# Side-chain swaps in a minibinder against a GIY-YIG nuclease

The target is a GIY-YIG nuclease family protein from an unclassified Leptolyngbya.

Target sequence: MEPCLPLNDFLTTKHLAGIYCIHNIKNQRKYVGKACQSIGARMQVHFGLMTKGEHHAKLMQADFCGYGEDAFCYEVLDTLPIRANDTLFEVMEYFWINSLNPEYNTIKNSLLKHRFKERLASVRSKRRSLQKEIETLTQRIQVCTEDITTANQEIEHLSRWLKKRQQIMQP

Starting binder sequence: MEELLRATPVEEQQDILEAFRNGNKAEAYRRFLRYYRRLHPNASERQARADFQEFMRRLYIIYLAQ

Structure prediction before any mutation:
Amino acid sequence: MEPCLPLNDFLTTKHLAGIYCIHNIKNQRKYVGKACQSIGARMQVHFGLMTKGEHHAKLMQADFCGYGEDAFCYEVLDTLPIRANDTLFEVMEYFWINSLNPEYNTIKNSLLKHRFKERLASVRSKRRSLQKEIETLTQRIQVCTEDITTANQEIEHLSRWLKKRQQIMQP
Amino acid sequence: MEELLRATPVEEQQDILEAFRNGNKAEAYRRFLRYYRRLHPNASERQARADFQEFMRRLYIIYLAQ
């Protein structure tokens, strides 16, 4: 069970990196974000900006002003290693955005969508290369199988020859 | 989860990922269930949905995050 933390709790997640979700408990609207070093530090930025009325997520800012800070809480969706590369954080943020369809996230995730297309193309290219390697290895396995069959036939012929020679040589 | 990933062909994993990424989550879930029910015939719908979320999370990592 994942507890929902007060929006002003910066300490519990101070040393966690990962993906988080801010919830408005009054209307069930959500904001998904990432923190490469500290979720708590990132929450401190969110809380400060919304208190000042300066948050870029205009719908969330309006709801913060209208419902008050007690309507908001957050949870950790994934913890990730601080030394993980930026691509892992971006992909996992994109996964959670796709999974939860958060109302507060802006359409300006176009950079994330573009990066996803690039990564998918790269993975597909790598898949094609591996498929070609499998085809090559399969052909080599077939040759080896045929060679084993030939060797087994030769072993059988030599074994019969040796048995016949032993019979002839026995008194 | 590792057993399910091994039991699901790579081509199907990629088809499921593409359907989910394009917003066709119902199609992704139907494809997932073909393989999931073979391994977990007694799992509840709630458990299947939770495992689907974890399965999709793993596909994003495997195919998109290197």

All structures and changes in binding described here are computed predictions, not measurements.

## Step 1: Q53T

Gln53, in binder helix 4, rests against target Trp96 and hydrogen-bonds to Ser99. What happens with the shorter threonine?

Prediction: The swap is expected to be harmless, but is not kept. Threonine contacts target Phe95 and Trp96, perhaps offsetting the loss of the Ser99 bond and of binder Glu18's salt bridge to target Arg124.

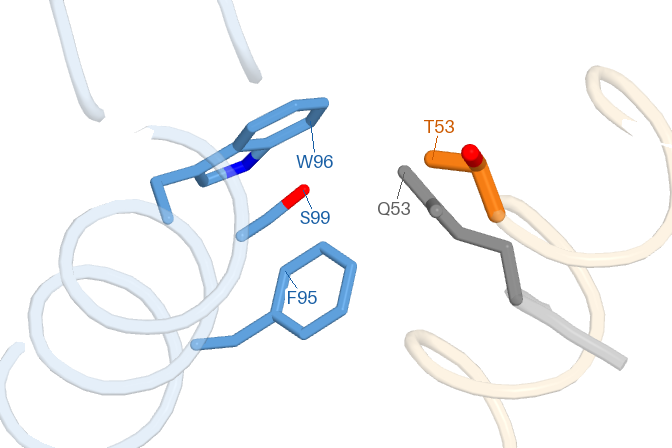
Q53T beside target Phe95, Trp96 and Ser99, with the old side chain gray, the new one orange and target residues blue. These views use one predicted model apiece and draw its polar contacts as dashes; the text follows the consensus of the predictions, so the two can differ.

## Step 2: R57G

Arg57, in binder helix 4, forms a salt bridge with target Asp78 and lies across Met92 and Phe95. How does glycine compare?

Prediction: The modelled interface deteriorates, with no reliable binding position, so arginine stays. Glycine offers neither charge nor side-chain packing, and may also loosen the helix.

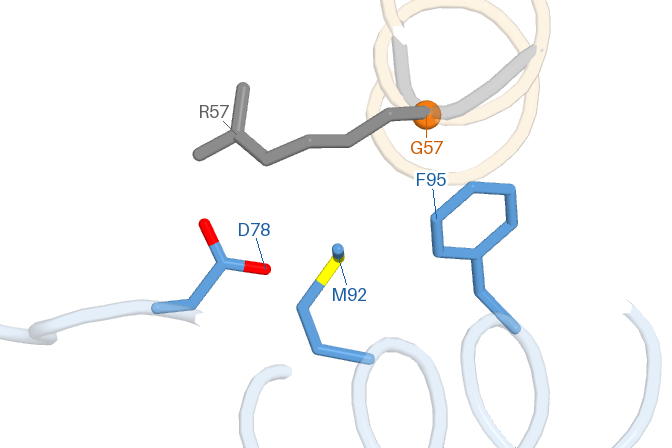
R57G overlaid on the earlier design's pose, near target Asp78, Met92 and Phe95.

## Step 3: E11Q + A65E

Glu11, in binder helix 2, grazes target Arg127, while Ala65, at the binder's tail, sits against target Leu88 and Val91. What follows from removing one negative charge and adding another?

Prediction: The pair is predicted to be harmful and is dropped. The binder's placement becomes uncertain. Glutamate may suit that hydrophobic patch poorly, although either swap could be responsible.

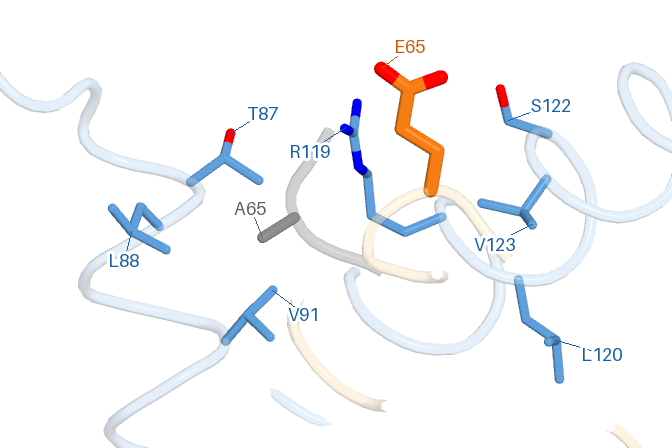
A65E overlaid on the earlier design's pose, with target residues including Leu88, Val91 and Arg119.

## Step 4: Y63K

Tyr63, in binder helix 4, only brushes target Arg119 and Val123. What does lysine do here?

Prediction: The modelled interface deteriorates, and tyrosine stays. No dependable pose emerges, which such light contacts do not explain. One possibility is repulsion between lysine and target Arg119.

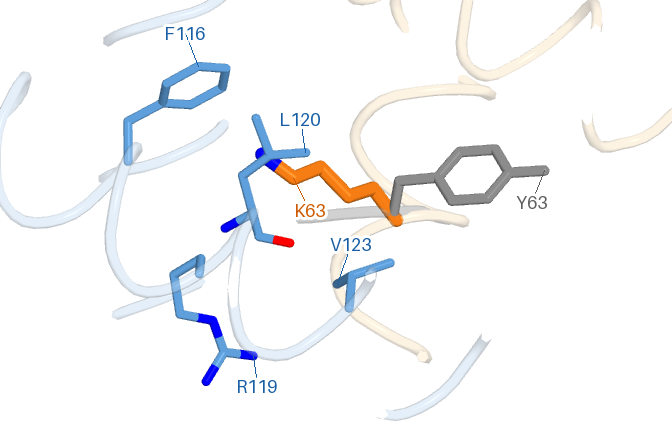
Y63K overlaid on the earlier design's pose, near target Phe116, Arg119, Leu120 and Val123.

## Step 5: R21M

Arg21, in binder helix 2, leans on target Phe116. How does uncharged methionine fare?

Prediction: The modelled interface improves greatly, and this variant becomes the working design. Methionine contacts target Phe116 and Lys117, probably supplying a flexible hydrophobic chain without bringing positive charge to an already basic helix. Binder Val10 also gains contact with target Arg127, and binder Glu11 and Gln14 engage target Arg124.

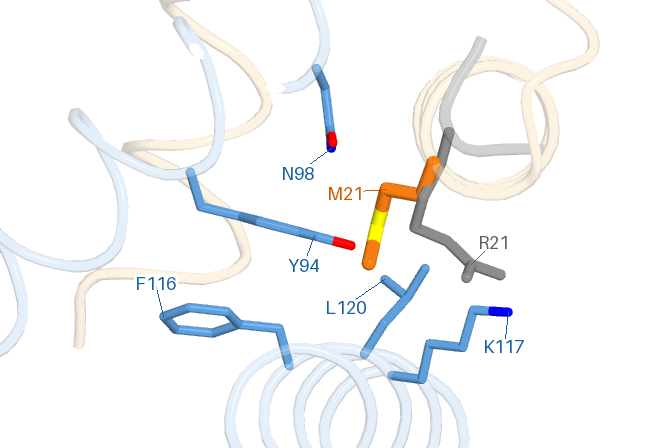
R21M with target residues including Tyr94, Phe116 and Lys117.

## Step 6: F20R + I61M

Phe20, in binder helix 2, touches target Phe95, and Ile61, in binder helix 4, touches target Met92. What is the effect of arginine and methionine in their places?

Prediction: Together they are predicted to be harmful, and neither is kept. Met61 retains the Met92 contact, while Arg20 leaves Phe95 to hydrogen-bond with the backbone of target Asn98. Binder Lys25 and Tyr60 lose their bonds to Asn98, so arginine may be displacing existing partners, though its effect is not isolated.

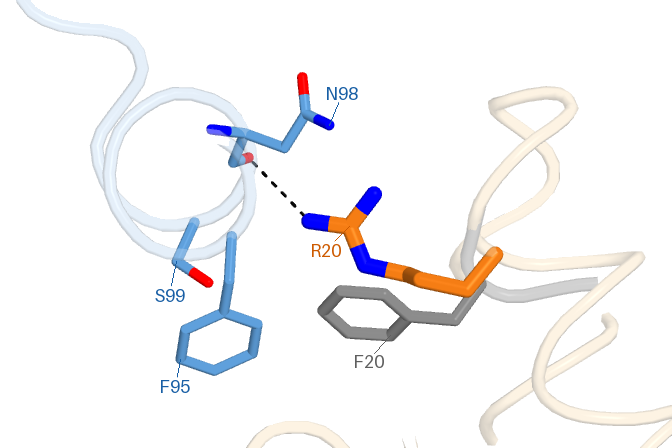
F20R near target Phe95, Asn98 and Ser99.

## Step 7: A50R + Y60F

In binder helix 4, Ala50 has no consistent target contact, while Tyr60 nestles against target Val91, Tyr94 and Phe95 and hydrogen-bonds to Asn98. What comes of adding a charge at one and removing the hydroxyl from the other?

Prediction: The modelled interface holds steady, and the working design is unchanged. Arg50 finds no lasting partner. Phe60 keeps the ring's packing without the hydrogen bond, suggesting that the ring matters more than the hydroxyl.

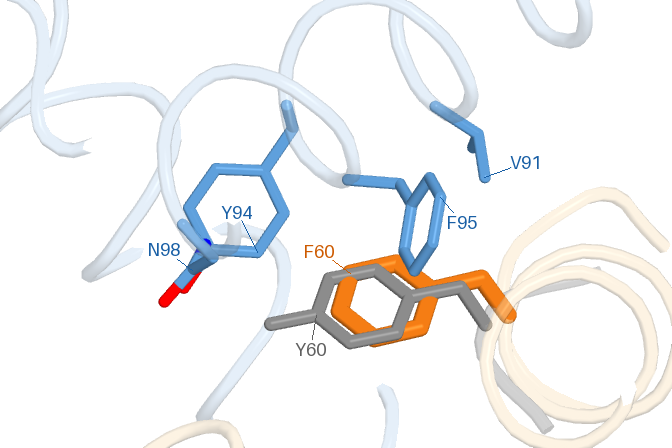
Y60F among target Val91, Tyr94, Phe95 and Asn98.

## Step 8: E18R + L64F

Glu18, in binder helix 2, touches target Leu120 and pairs with Arg124. Leu64, in binder helix 4, contacts target Val91, Phe116 and Leu120, with a backbone hydrogen bond to Arg119. What do a reversed charge and a bulkier side chain bring?

Prediction: The modelled interface deteriorates, so both are discarded. Arg18 puts positive charge beside target Arg124, which also loses its salt bridge with binder Glu11. Phe64 contacts target Val91, Phe116 and Arg119, but gives up Leu120 and the backbone bond. Repulsion is a plausible cause, though the ring may contribute.

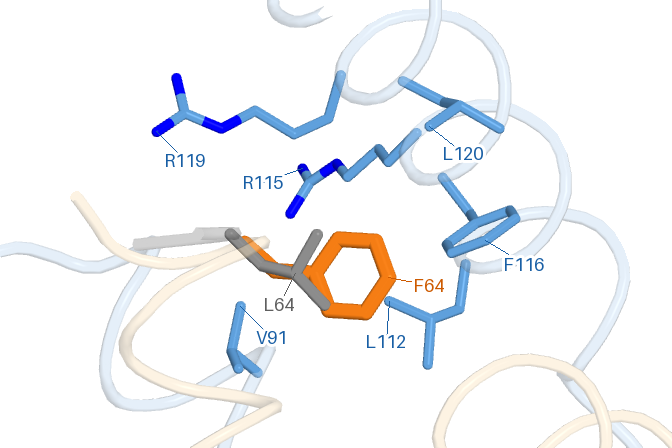
L64F with target residues including Val91, Phe116, Arg119 and Leu120.

## Step 9: F20Y + K25R

Binder Phe20 meets target Phe95, and Lys25, in binder helix 3, hydrogen-bonds to the backbone of target Asn98 and Ser99. How do two conservative swaps perform?

Prediction: The combination is predicted to be harmful and is set aside. Tyr20 trades Phe95 for Asn98, while Arg25 preserves the backbone bonds and adds packing against Ser99. These contacts offer no clear explanation.

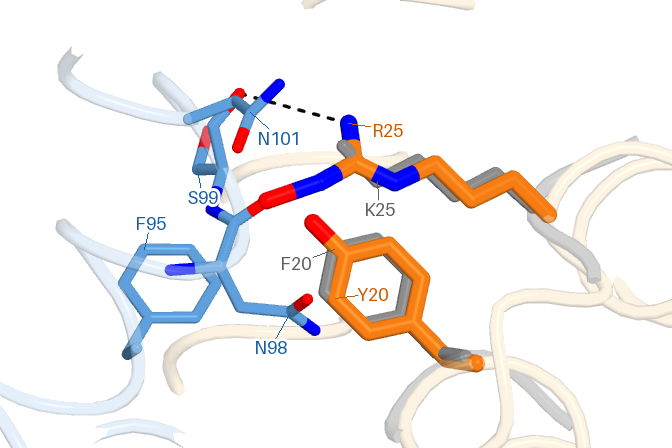
F20Y and K25R near target Phe95, Asn98, Ser99 and Asn101.

## Step 10: Q53T

In the working design, binder Gln53 touches just target Trp96. How does threonine behave now that the binder carries Met21?

Prediction: Again the swap is expected to be harmless, and it is not adopted. Threonine reaches both Phe95 and Trp96 of the target, so this position seems to accept either side chain.

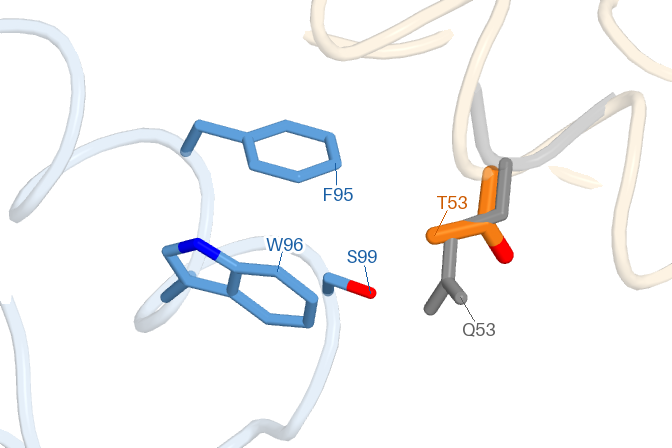
Q53T alongside target Phe95, Trp96 and Ser99.

## Step 11: E11Y + L17F

In binder helix 2, Glu11 forms salt bridges with target Arg124 and Arg127, and Leu17 rests on target Leu120. What happens when both become aromatic?

Prediction: The modelled interface deteriorates sharply, and the pair is rejected. Neither ring makes a stable target contact, and binder Val10 and Gln14 lose their hold on those arginines. Lost charge pairing and added bulk may both disturb this end of the helix.

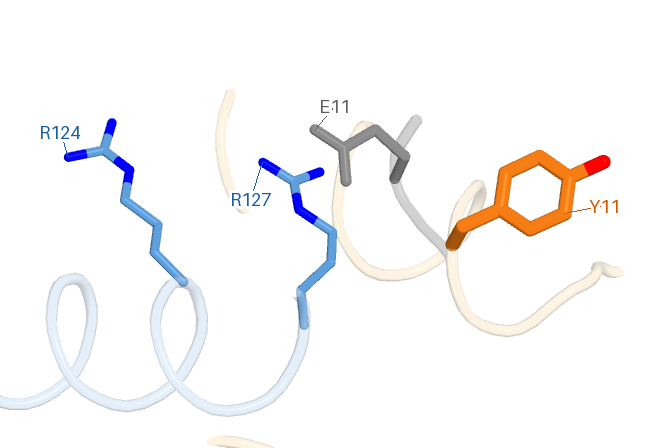
E11Y near target Arg124 and Arg127.

## Step 12: D15N + M56V

Asp15, in binder helix 2, forms a salt bridge with target Arg124, while Met56, in binder helix 4, skims target Phe95. What do asparagine and valine change?

Prediction: The pair is predicted to be helpful, and both join the working design. Asn15 holds Arg124 through a hydrogen bond, Val56 settles against Phe95, and binder Phe20 gains contact with target Asn98 and Ser99. Closer packing around Phe95 may explain the gain, but neither swap is tested alone.

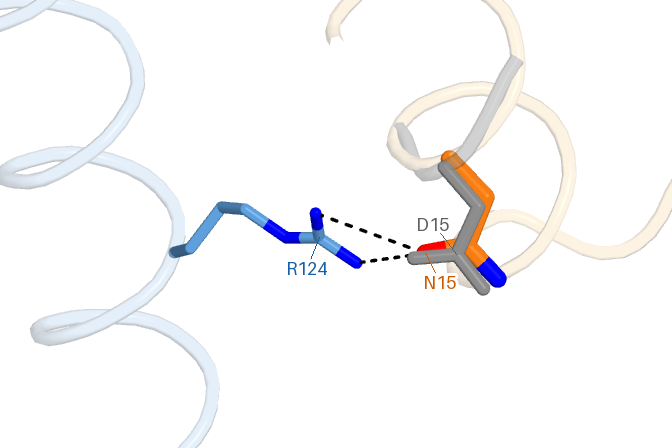
D15N beside target Arg124.

## Step 13: Y63H + L64I

Binder Tyr63 lightly touches target Arg119, Leu120 and Val123, while binder Leu64 lies against target Val91, Phe116, Arg119 and Leu120. What results from a smaller ring and an isomer of leucine?

Prediction: Together they are predicted to be very harmful, and neither is retained. His63 remains peripheral. Ile64 gains a backbone bond to Arg119 but loses Val91, and binder Glu11, Gln14 and Leu17 shed contacts with target Arg124 or Leu120. Isoleucine branches closer to the backbone, which may alter how the helices sit.

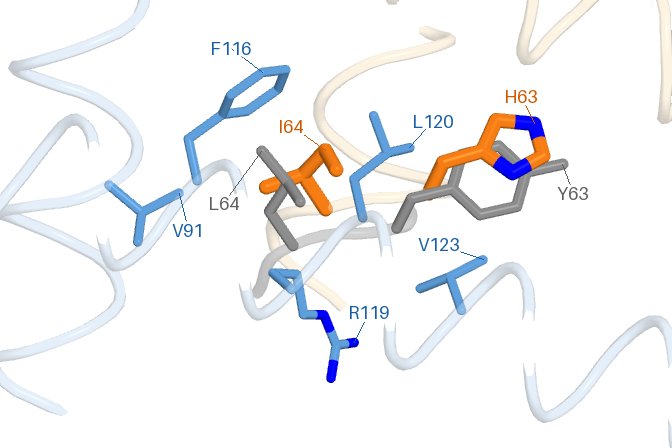
Y63H and L64I with target Val91, Phe116, Arg119, Leu120 and Val123.

## Step 14: M21R + I61L

Binder Met21 now contacts target Tyr94, Phe116 and Lys117, and binder Ile61 contacts target Met92. What follows if arginine returns and leucine replaces isoleucine?

Prediction: The modelled interface deteriorates severely, leaving no trustworthy pose, and the working design stands. Step 5 points to the returning positive charge as a likely cause, although leucine's share is unknown.

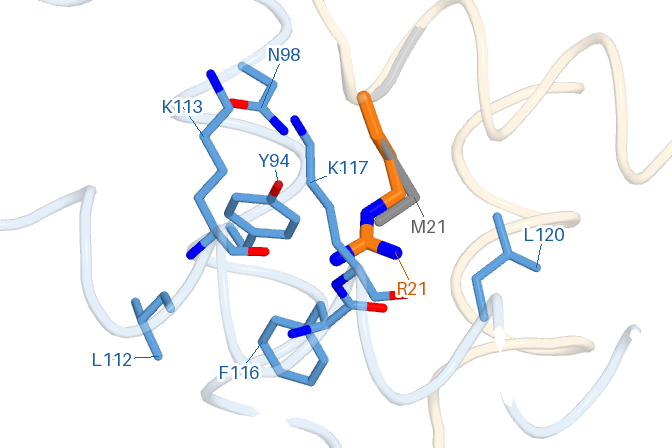
M21R overlaid on the earlier design's pose, with target residues including Tyr94, Lys113, Phe116 and Lys117.

## Step 15: N22D + Y60F

Binder Asn22, in helix 2, hydrogen-bonds to target Lys117. Binder Tyr60 still lies against target Val91, Tyr94 and Phe95 and bonds to Asn98. How do aspartate and phenylalanine fare together?

Prediction: The modelled interface improves, and both swaps are carried forward. Asp22 forms salt bridges with target Lys113 and Lys117, while Phe60 keeps its packing and touches Asn98. Binder Glu18 also pairs with Lys117, as binder Val10, Glu11 and Gln14 give up contacts with target Arg124 or Arg127. The added negative charge plausibly drives the gain, since the pair containing Y60F in step 7 is neutral, but N22D is never isolated.

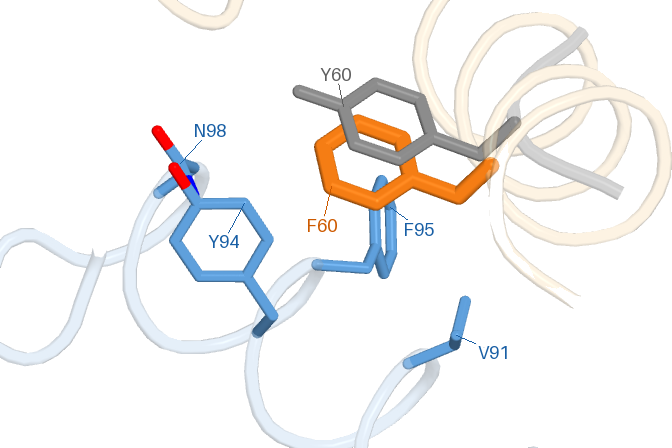
Y60F with target Val91, Tyr94, Phe95 and Asn98.

## Step 16: V10A

Val10, in binder helix 2, now has no persistent target contact. What does trimming it to alanine do?

Prediction: The swap is predicted to be harmful, so valine stays. Ala10 grazes target Arg127. Binder Glu11 and Gln14 regain contacts with target Arg124, while binder Leu17, Glu18 and Met21 lose their recent ones with target Phe116, Lys117 and Lys113, respectively. Valine may therefore help position the helix indirectly.

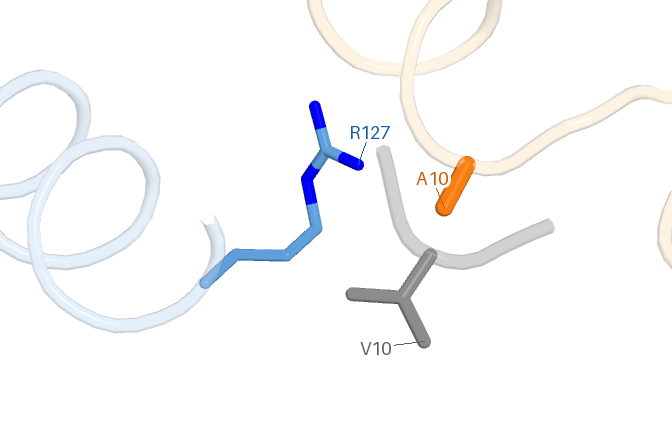
V10A near target Arg127.

## Step 17: F20Y

Binder Phe20 now touches target Phe95, Asn98 and Ser99. What does an added hydroxyl do on its own?

Prediction: The modelled interface is essentially unchanged, and phenylalanine stays. Tyr20 keeps only Asn98, while binder Gln53 trades target Phe95 for a hydrogen bond to Ser99. This tolerance casts suspicion on K25R in step 9, although the working design has changed since.

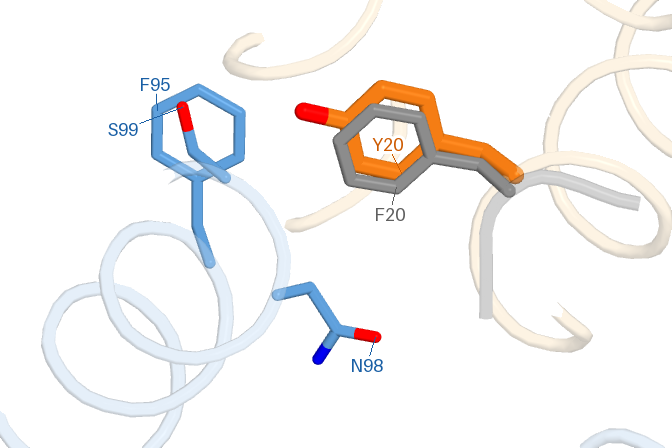
F20Y beside target Phe95, Asn98 and Ser99.

## Step 18: Y63H

Binder Tyr63 now rests on target Phe116, and its backbone hydrogen-bonds to target Arg119. How does histidine perform alone?

Prediction: It is expected to be harmless, but is not adopted. Histidine preserves both interactions, so a smaller ring appears sufficient. That suggests L64I as the trouble in step 13, again allowing for the different background.

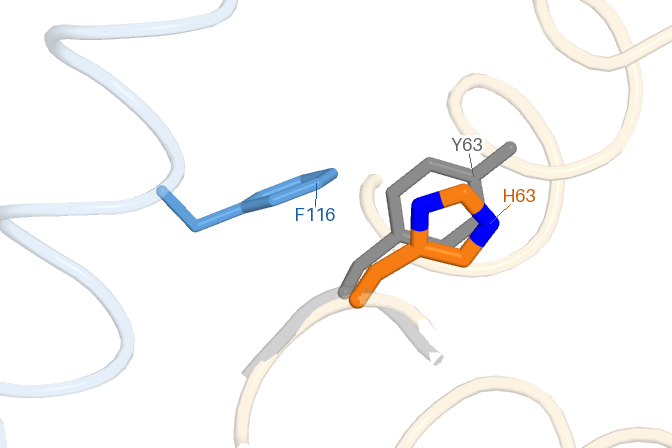
Y63H beside target Phe116.

## The resulting design

The best design carries D15N + R21M + N22D + M56V + Y60F. Its interface is modelled with confidence, and it is predicted to bind far better than the starting binder.

Final binder sequence: MEELLRATPVEEQQNILEAFMDGNKAEAYRRFLRYYRRLHPNASERQARADFQEFVRRLFIIYLAQ

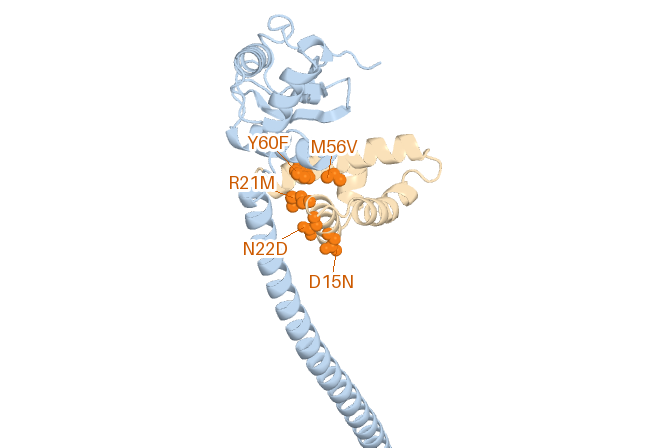
The whole final complex, with the target pale blue, the binder pale orange and side chains that differ from the start as orange spheres.

## What this target wants from a binder

The predictions favor hydrophobic packing against target Val91, Met92, Tyr94, Phe95 and Phe116. On the binder, that means methionine at 21, aromatic rings at 20 and 60, and aliphatic side chains at 17, 56, 61 and 64, with leucine apparently preferred at 64. Position 63 accepts tyrosine or histidine, and 53 accepts glutamine or threonine.

They also favor complementary charges. Binder Glu11, Glu18 and Asp22 meet the basic stretch of target Lys113, Lys117, Arg124 and Arg127, supported by a hydrogen bond from binder Asn15. Positive charge suits binder Arg57, opposite target Asp78, and binder Lys25, against the backbone of target Asn98 and Ser99.

The predictions argue against arginine at binder position 21, lysine at 63, glycine at 57 and alanine at 10. Evidence from paired swaps also cautions, less firmly, against arginine at 18, 20 or 25, aromatic rings at 11 and 17, and glutamate at 65.